# A minibinder for a four helix bundle protein

The target is a four helix bundle protein from Verrucomicrobiota.

Target sequence: MSHHHFEELEVWKRSCRLSVEVLQLVEGMTLWALRDQIARSCISVPSNIAEGAERETDKEFRRFLNIAKGSAGELRTQLFIGTKAGYFDPEITKKLTTEAKEISNMIQGLSKTLKIPE

Starting binder sequence: SERIKRLLDFTTFEQLAKFVAEYYDEKNWYIKTLLKQAKGASPMVFKTILQMLVRYFEKLEAQ

Folding the sequences together gives this model.
Amino acid sequence: MSHHHFEELEVWKRSCRLSVEVLQLVEGMTLWALRDQIARSCISVPSNIAEGAERETDKEFRRFLNIAKGSAGELRTQLFIGTKAGYFDPEITKKLTTEAKEISNMIQGLSKTLKIPE
Amino acid sequence: SERIKRLLDFTTFEQLAKFVAEYYDEKNWYIKTLLKQAKGASPMVFKTILQMLVRYFEKLEAQ
């Protein structure tokens, strides 16, 4: 059985923290479609980490980690778009996209530790 | 602060919804977005949302 206590994973803790900061950044946006897409993307990162960590196999865990990594990339793209469109302070989003990239790297590193038979 | 941290013991959406209705503004976009994601969520996603809400509520009350 490949169970992980996701509350103890640093990547889960950091992605929760990032999600709160991102949601606070976009709360006042008047472009609702982009705001809601960003909200979905940032919440999806820790949600998929948690879901995968409770799966029975490391193969399933890697599958959910890949989804979480994809959501982190989506978030980074959406923050870039919002910044270029003038909705966000570039200094704030630089910090948030840097953290999202570090979380993506942590997800990849965690995924590499999983023992999946060829 | 102690009141807010009790959120982490909740296991049902009804517990969460009652707590929010009692102490916070249900119409706030941030809270509403997280409640929407928590409703019908798996236990793991529900716990994740609780963690986010604790962080937000602690920040809100600290000013």

Every binding outcome here is computed from predicted structures, so neither structures nor outcomes are measured.

## Binder helices 3 and 4

Does p.Gln37Ile strengthen the binder's hold on the target? No, predicted binding gets weaker. Gln37, in binder helix 3, only grazes target Ile43, and with isoleucine the binder has no reliable modelled placement. So light a contact does not explain the loss. The starting design remains the running best.

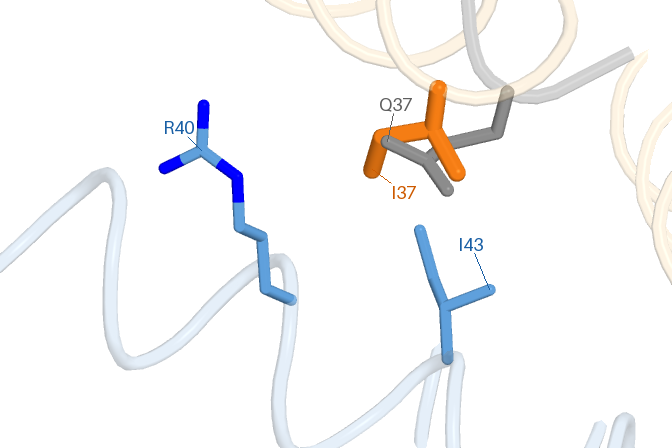
The p.Gln37Ile site near target Arg40 and Ile43, with the old side chain gray, the new one orange and target residues blue. Each close-up shows one of several predicted models, with close polar atoms joined by dashes; some don't hold up in repeat predictions, and the text doesn't count them.

With p.Met52Arg, does the binder become less sticky toward the target? Yes, it is predicted to be less sticky. Met52, in binder helix 4, lies against target Cys16, Ser19, Val20, Ile43 and Pro46. The arginine variant cannot be placed with confidence, probably because this largely nonpolar patch offers nothing to offset a buried charge. Methionine stays.

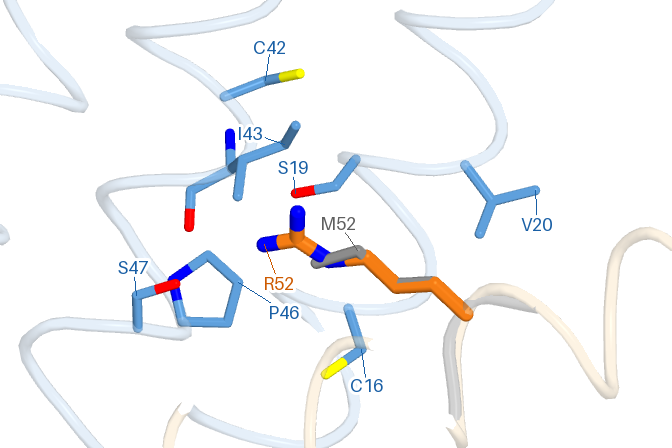
The p.Met52Arg variant laid onto the earlier pose, near target Cys16, Ser19, Val20, Ile43 and Pro46.

What does p.Met44Leu do to affinity for the target? It reduces predicted affinity. Met44, near the start of binder helix 4, rests on target Phe6, Ala50 and Glu54, whereas the leucine variant finds no convincing fit and is set aside. Both side chains are hydrophobic, which suggests that this property alone is not enough here.

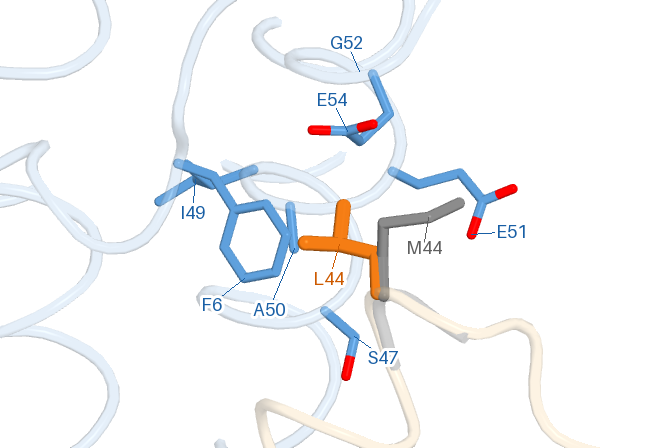
The p.Met44Leu variant overlaid on the earlier pose, beside target Phe6, Ala50, Glu51 and Glu54.

Would you expect p.Thr48Ser to push affinity up or down? Down, in the prediction. Thr48, in binder helix 4, hydrogen-bonds to target Trp12 and nestles against that residue and Pro46. The variant's position on the target is uncertain. Serine keeps the hydroxyl but lacks a methyl group, whose packing may matter in this design. Threonine is retained.

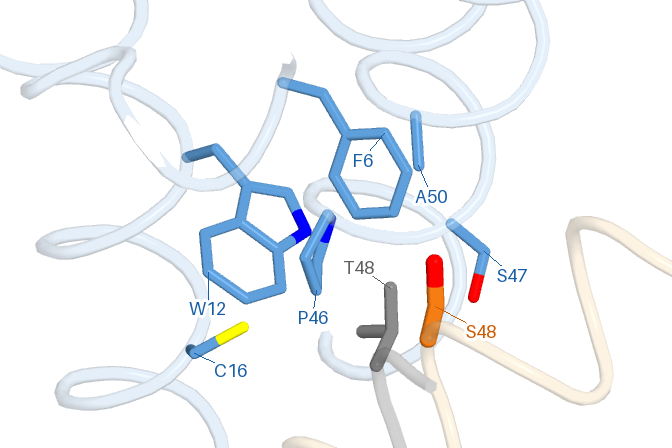
The p.Thr48Ser site with target Trp12, Pro46 and their neighbors.

Judge the p.Met44Pro variant: does binding to the target drop? No, predicted binding climbs sharply. Binder Pro44 keeps methionine's contacts with target Phe6, Ala50 and Glu54 and adds Glu51. Elsewhere, binder Trp29 gains a hydrogen bond to target Asp36 and binder Gln37 settles against target Ile43, while binder Met52 loses target Pro46.

Proline often suits the first turn of a helix, and its compact, rigid ring may seat this end of helix 4 in a way that methionine and leucine cannot. This variant becomes the running best.

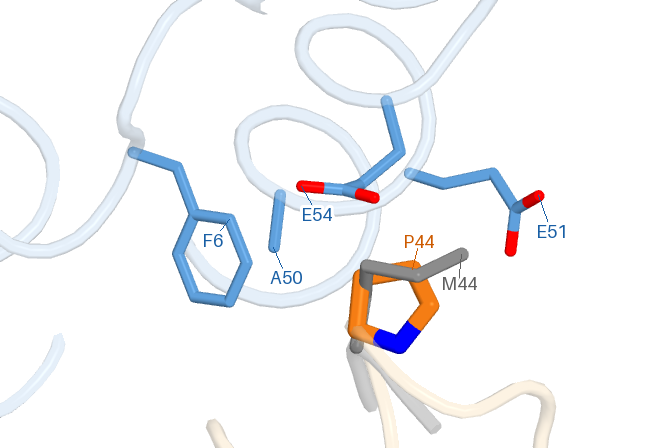
The p.Met44Pro site with target Phe6, Ala50, Glu51 and Glu54.

## The C-terminal half of binder helix 4

Does p.Lys59Met strengthen binding to the target? No, modelled binding stays about the same. Binder Lys59 touches target Gln24 and hydrogen-bonds to it, while methionine keeps only the packing. Binder Met52 regains target Pro46 but loses Cys16, and binder Tyr56 leaves target Gln24. The hydrogen bond appears dispensable, but the mutation offers no advantage and is not kept.

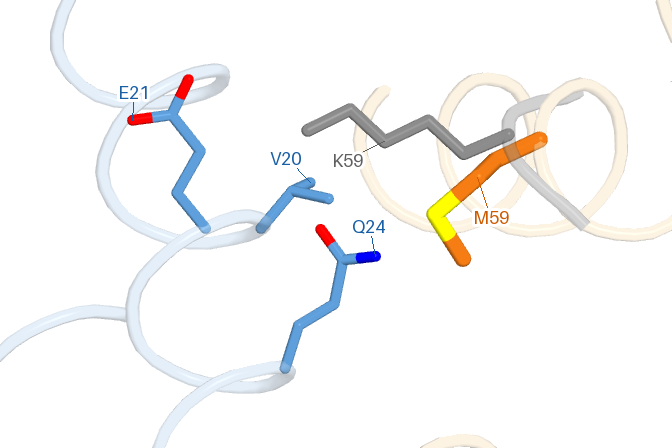
The p.Lys59Met site with target Val20, Glu21 and Gln24.

Does p.Arg55Ile make the binder less sticky? No, it is predicted to become stickier. Binder Arg55 lies against target Arg17 and Val20, bringing like charges close together. Isoleucine keeps both contacts and adds target Cys16, which binder Gln51 now reaches too. Relief of repulsion and better nonpolar packing probably both contribute. The mutation joins p.Met44Pro in the running best.

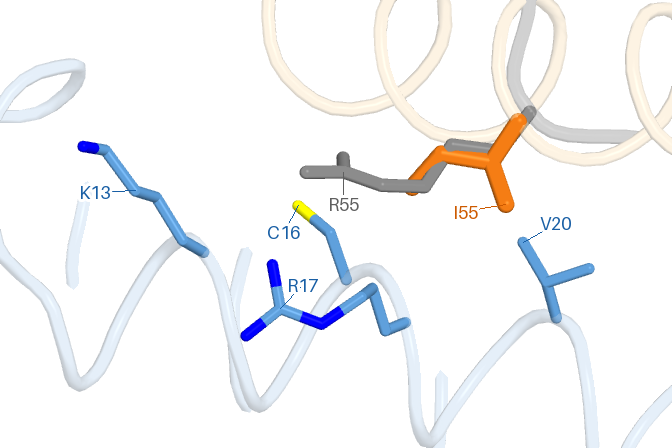
The p.Arg55Ile site with target Lys13, Cys16, Arg17 and Val20.

What does p.Met52Lys do to affinity? It greatly reduces computed affinity. Binder Met52 covers target Cys16, Ser19, Val20 and Ile43, and with lysine no dependable arrangement of the complex emerges. Lysine is long and flexible like methionine, so its charge is the likely problem, as with arginine. The running best is unchanged.

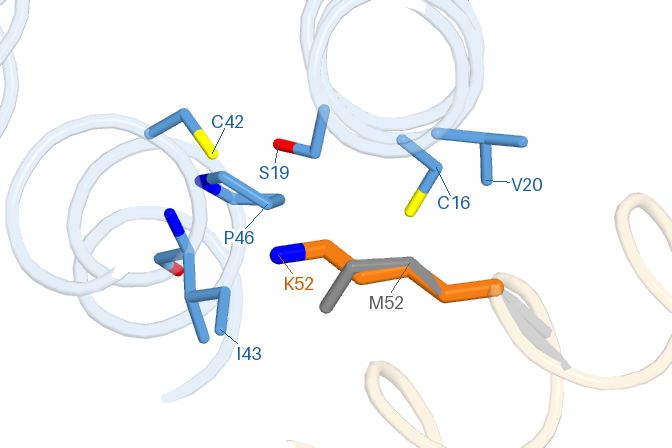
The p.Met52Lys variant laid onto the earlier pose, near target Cys16, Ser19, Val20 and Ile43.

## Binder helix 3 and the loop before it

Which way does p.Asn28Glu push affinity, up or down? Neither direction, it seems from the prediction. Asn28, in a binder loop, hydrogen-bonds to target Glu27. Glutamate makes no lasting target contact, perhaps because it shares that residue's negative charge. Meanwhile, binder Tyr30 shifts from target Val20 and Leu23 to Glu27. The loop's hydrogen bond seems to count for little, and the mutation is not carried forward.

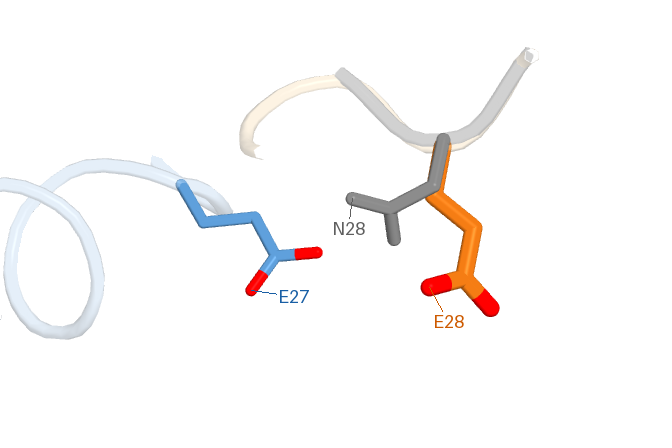
The p.Asn28Glu site beside target Glu27.

Consider the p.Tyr30Ile variant: does binding drop? No, modelled binding climbs. Tyr30, in binder helix 3, leans on target Val20 and Leu23, while isoleucine meets target Leu23, Gln24 and Glu27. The gain comes despite lost hydrogen bonds from binder Asn28 to target Glu27 and from binder Trp29 to target Asp36. The smaller, branched side chain may fit more snugly along the target helix. The running best now also carries p.Tyr30Ile.

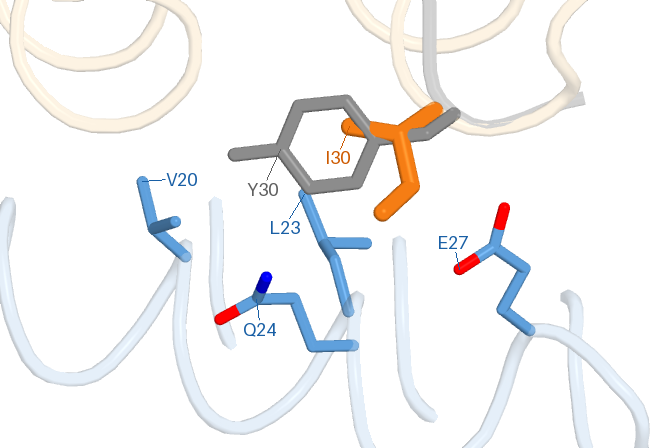
The p.Tyr30Ile site with target Val20, Leu23, Gln24 and Glu27.

## Around target Val20

Does p.Ile55Leu strengthen binding? No, predicted binding stays about the same. At this position in binder helix 4, leucine touches target Cys16, Arg17 and Val20, just as isoleucine does. The site appears to favor an uncharged aliphatic side chain with little regard for where it branches. Isoleucine stays.

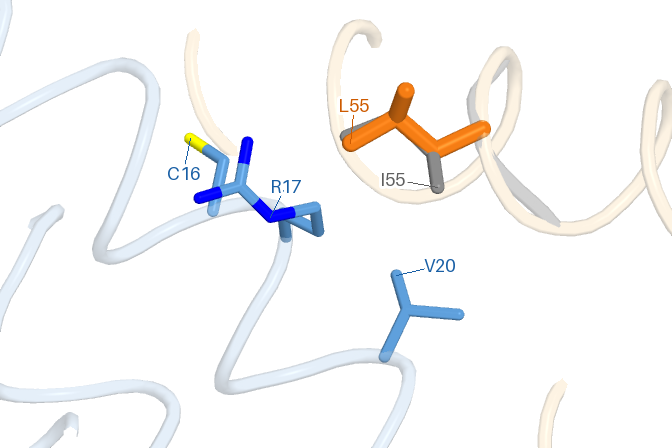
The p.Ile55Leu site with target Cys16, Arg17 and Val20.

With p.Tyr56Pro, does the binder become less sticky? Yes, it is expected to be less sticky. Binder Tyr56 rests against target Val20 and Gln24, whereas proline only brushes Val20. Binder Met52 also loses target Ser19, binder Ile55 loses target Cys16, and binder Lys59 loses its hydrogen bond to target Gln24.

This far into helix 4, proline removes a backbone hydrogen bond as well as the aromatic ring, so it may distort the helix and displace its neighbors. Tyrosine is retained.

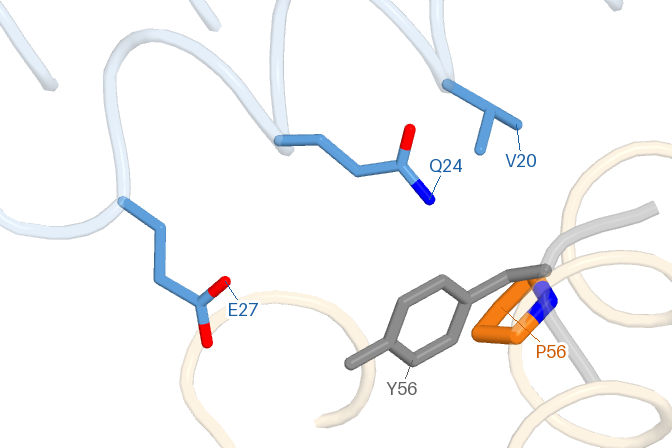
The p.Tyr56Pro site with target Val20, Gln24 and Glu27.

## From target Ile43 to Phe6

What does p.Gln37Ala do to affinity? It leaves predicted affinity essentially alone. Gln37, in binder helix 3, sits against target Ile43 in the running best, and alanine hardly reaches that residue, so the contact seems to add little. The earlier loss with isoleucine may reflect its branched shape or the different design it was placed in. Glutamine stays.

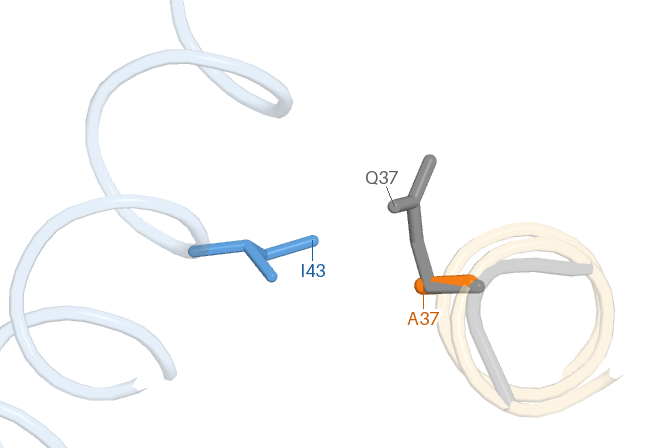
The p.Gln37Ala site beside target Ile43.

In the present running best, does p.Thr48Ser push affinity up or down? Neither, it appears from the prediction. Binder Ser48 preserves both the hydrogen bond and the packing with target Trp12, giving up only target Pro46. The same mutation weakens predicted binding in the starting design, so improvements elsewhere may now cushion the missing methyl group. The running best keeps threonine.

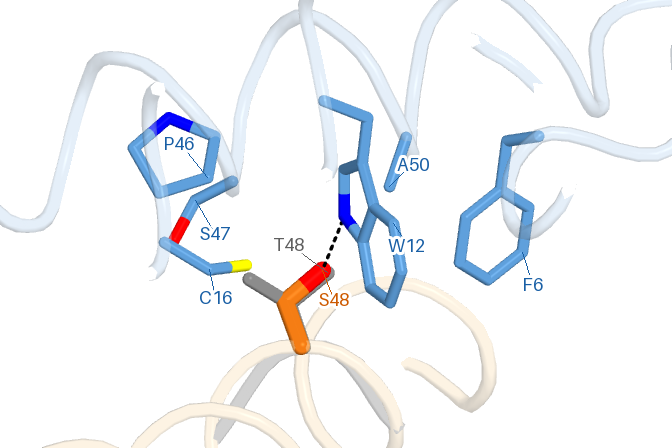
The p.Thr48Ser site among target Phe6, Trp12, Cys16 and Pro46.

Judge the p.Met52Ile variant: does binding drop? No, computed binding holds steady. Binder Ile52 keeps target Cys16 and Ser19 but no longer reaches Val20 or Ile43. Set beside the arginine and lysine variants, this suggests that staying nonpolar matters more here than covering the whole patch. Methionine remains in place.

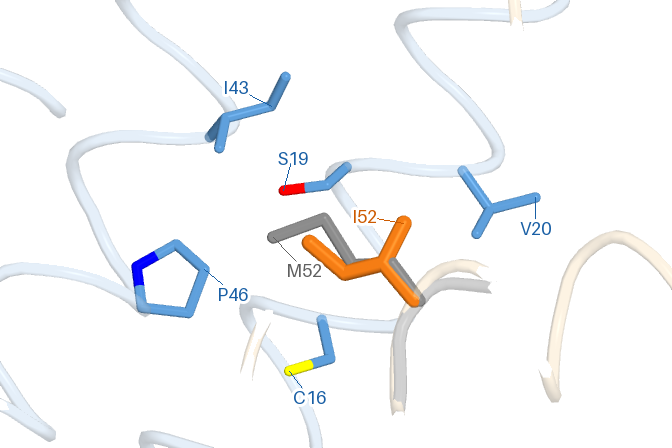
The p.Met52Ile site with target Cys16, Ser19, Val20, Ile43 and Pro46.

Does p.Lys47Leu strengthen binding to the target? No, predicted binding is about the same. Lys47, in binder helix 4, lies against target Phe6 and forms a salt bridge with target Glu7. Leucine keeps the packing and loses the bridge, while binder Lys59 gains packing against target Gln24. The bridge may be worth little because water competes for both charges. The mutation is not kept.

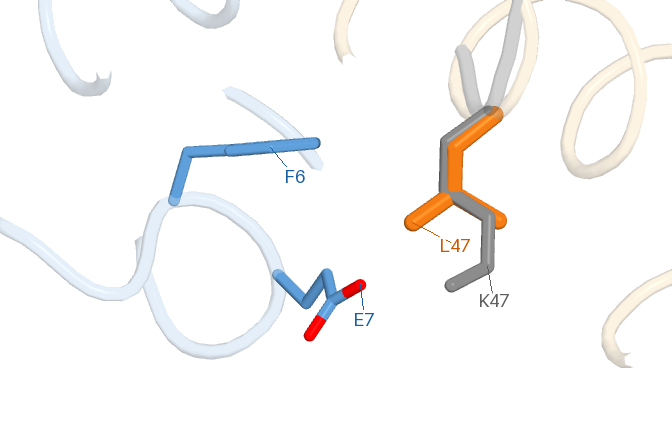
The p.Lys47Leu site with target Phe6 and Glu7.

## The whole interface

The best design overall combines p.Tyr30Ile, p.Met44Pro and p.Arg55Ile. It is predicted to bind far better than the starting design, and its interface is modelled with confidence.

Its sequence: SERIKRLLDFTTFEQLAKFVAEYYDEKNWIIKTLLKQAKGASPPVFKTILQMLVIYFEKLEAQ

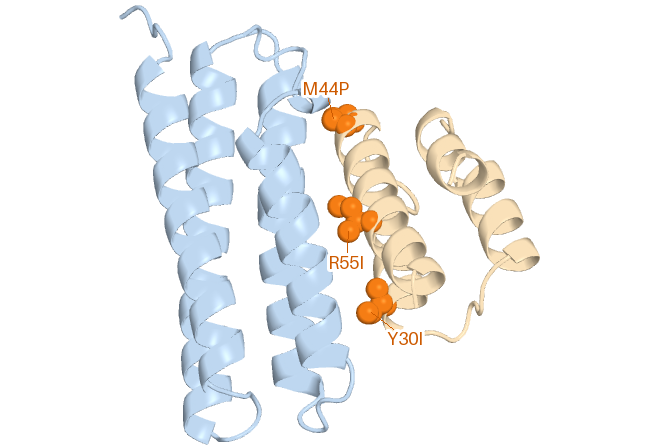
The whole final complex, with the target pale blue, the binder pale orange and the side chains changed by p.Tyr30Ile, p.Met44Pro and p.Arg55Ile as orange spheres.

The predictions favor a largely nonpolar face built from binder helices 3 and 4. On helix 4, they favor proline at position 44 against target Phe6 and Ala50, methionine or isoleucine at 52 against target Cys16 and Ser19, and isoleucine or leucine at 55 beside target Arg17 and Val20. A hydroxyl at binder position 48 bonds to target Trp12, with threonine the safer choice, and binder Tyr56 covers target Val20 and Gln24.

On helix 3, they favor isoleucine over tyrosine at position 30, against target Leu23. Binder Trp29 and Leu34 extend that packing, though no variant tests them. The side-chain contacts of binder Asn28 and Gln37, the salt bridge of binder Lys47 and the hydrogen bond of binder Lys59 each appear dispensable.

In the binder, the predictions argue against positive charge at position 52 or 55, leucine at 44, isoleucine at 37, and proline at 56, within the body of helix 4.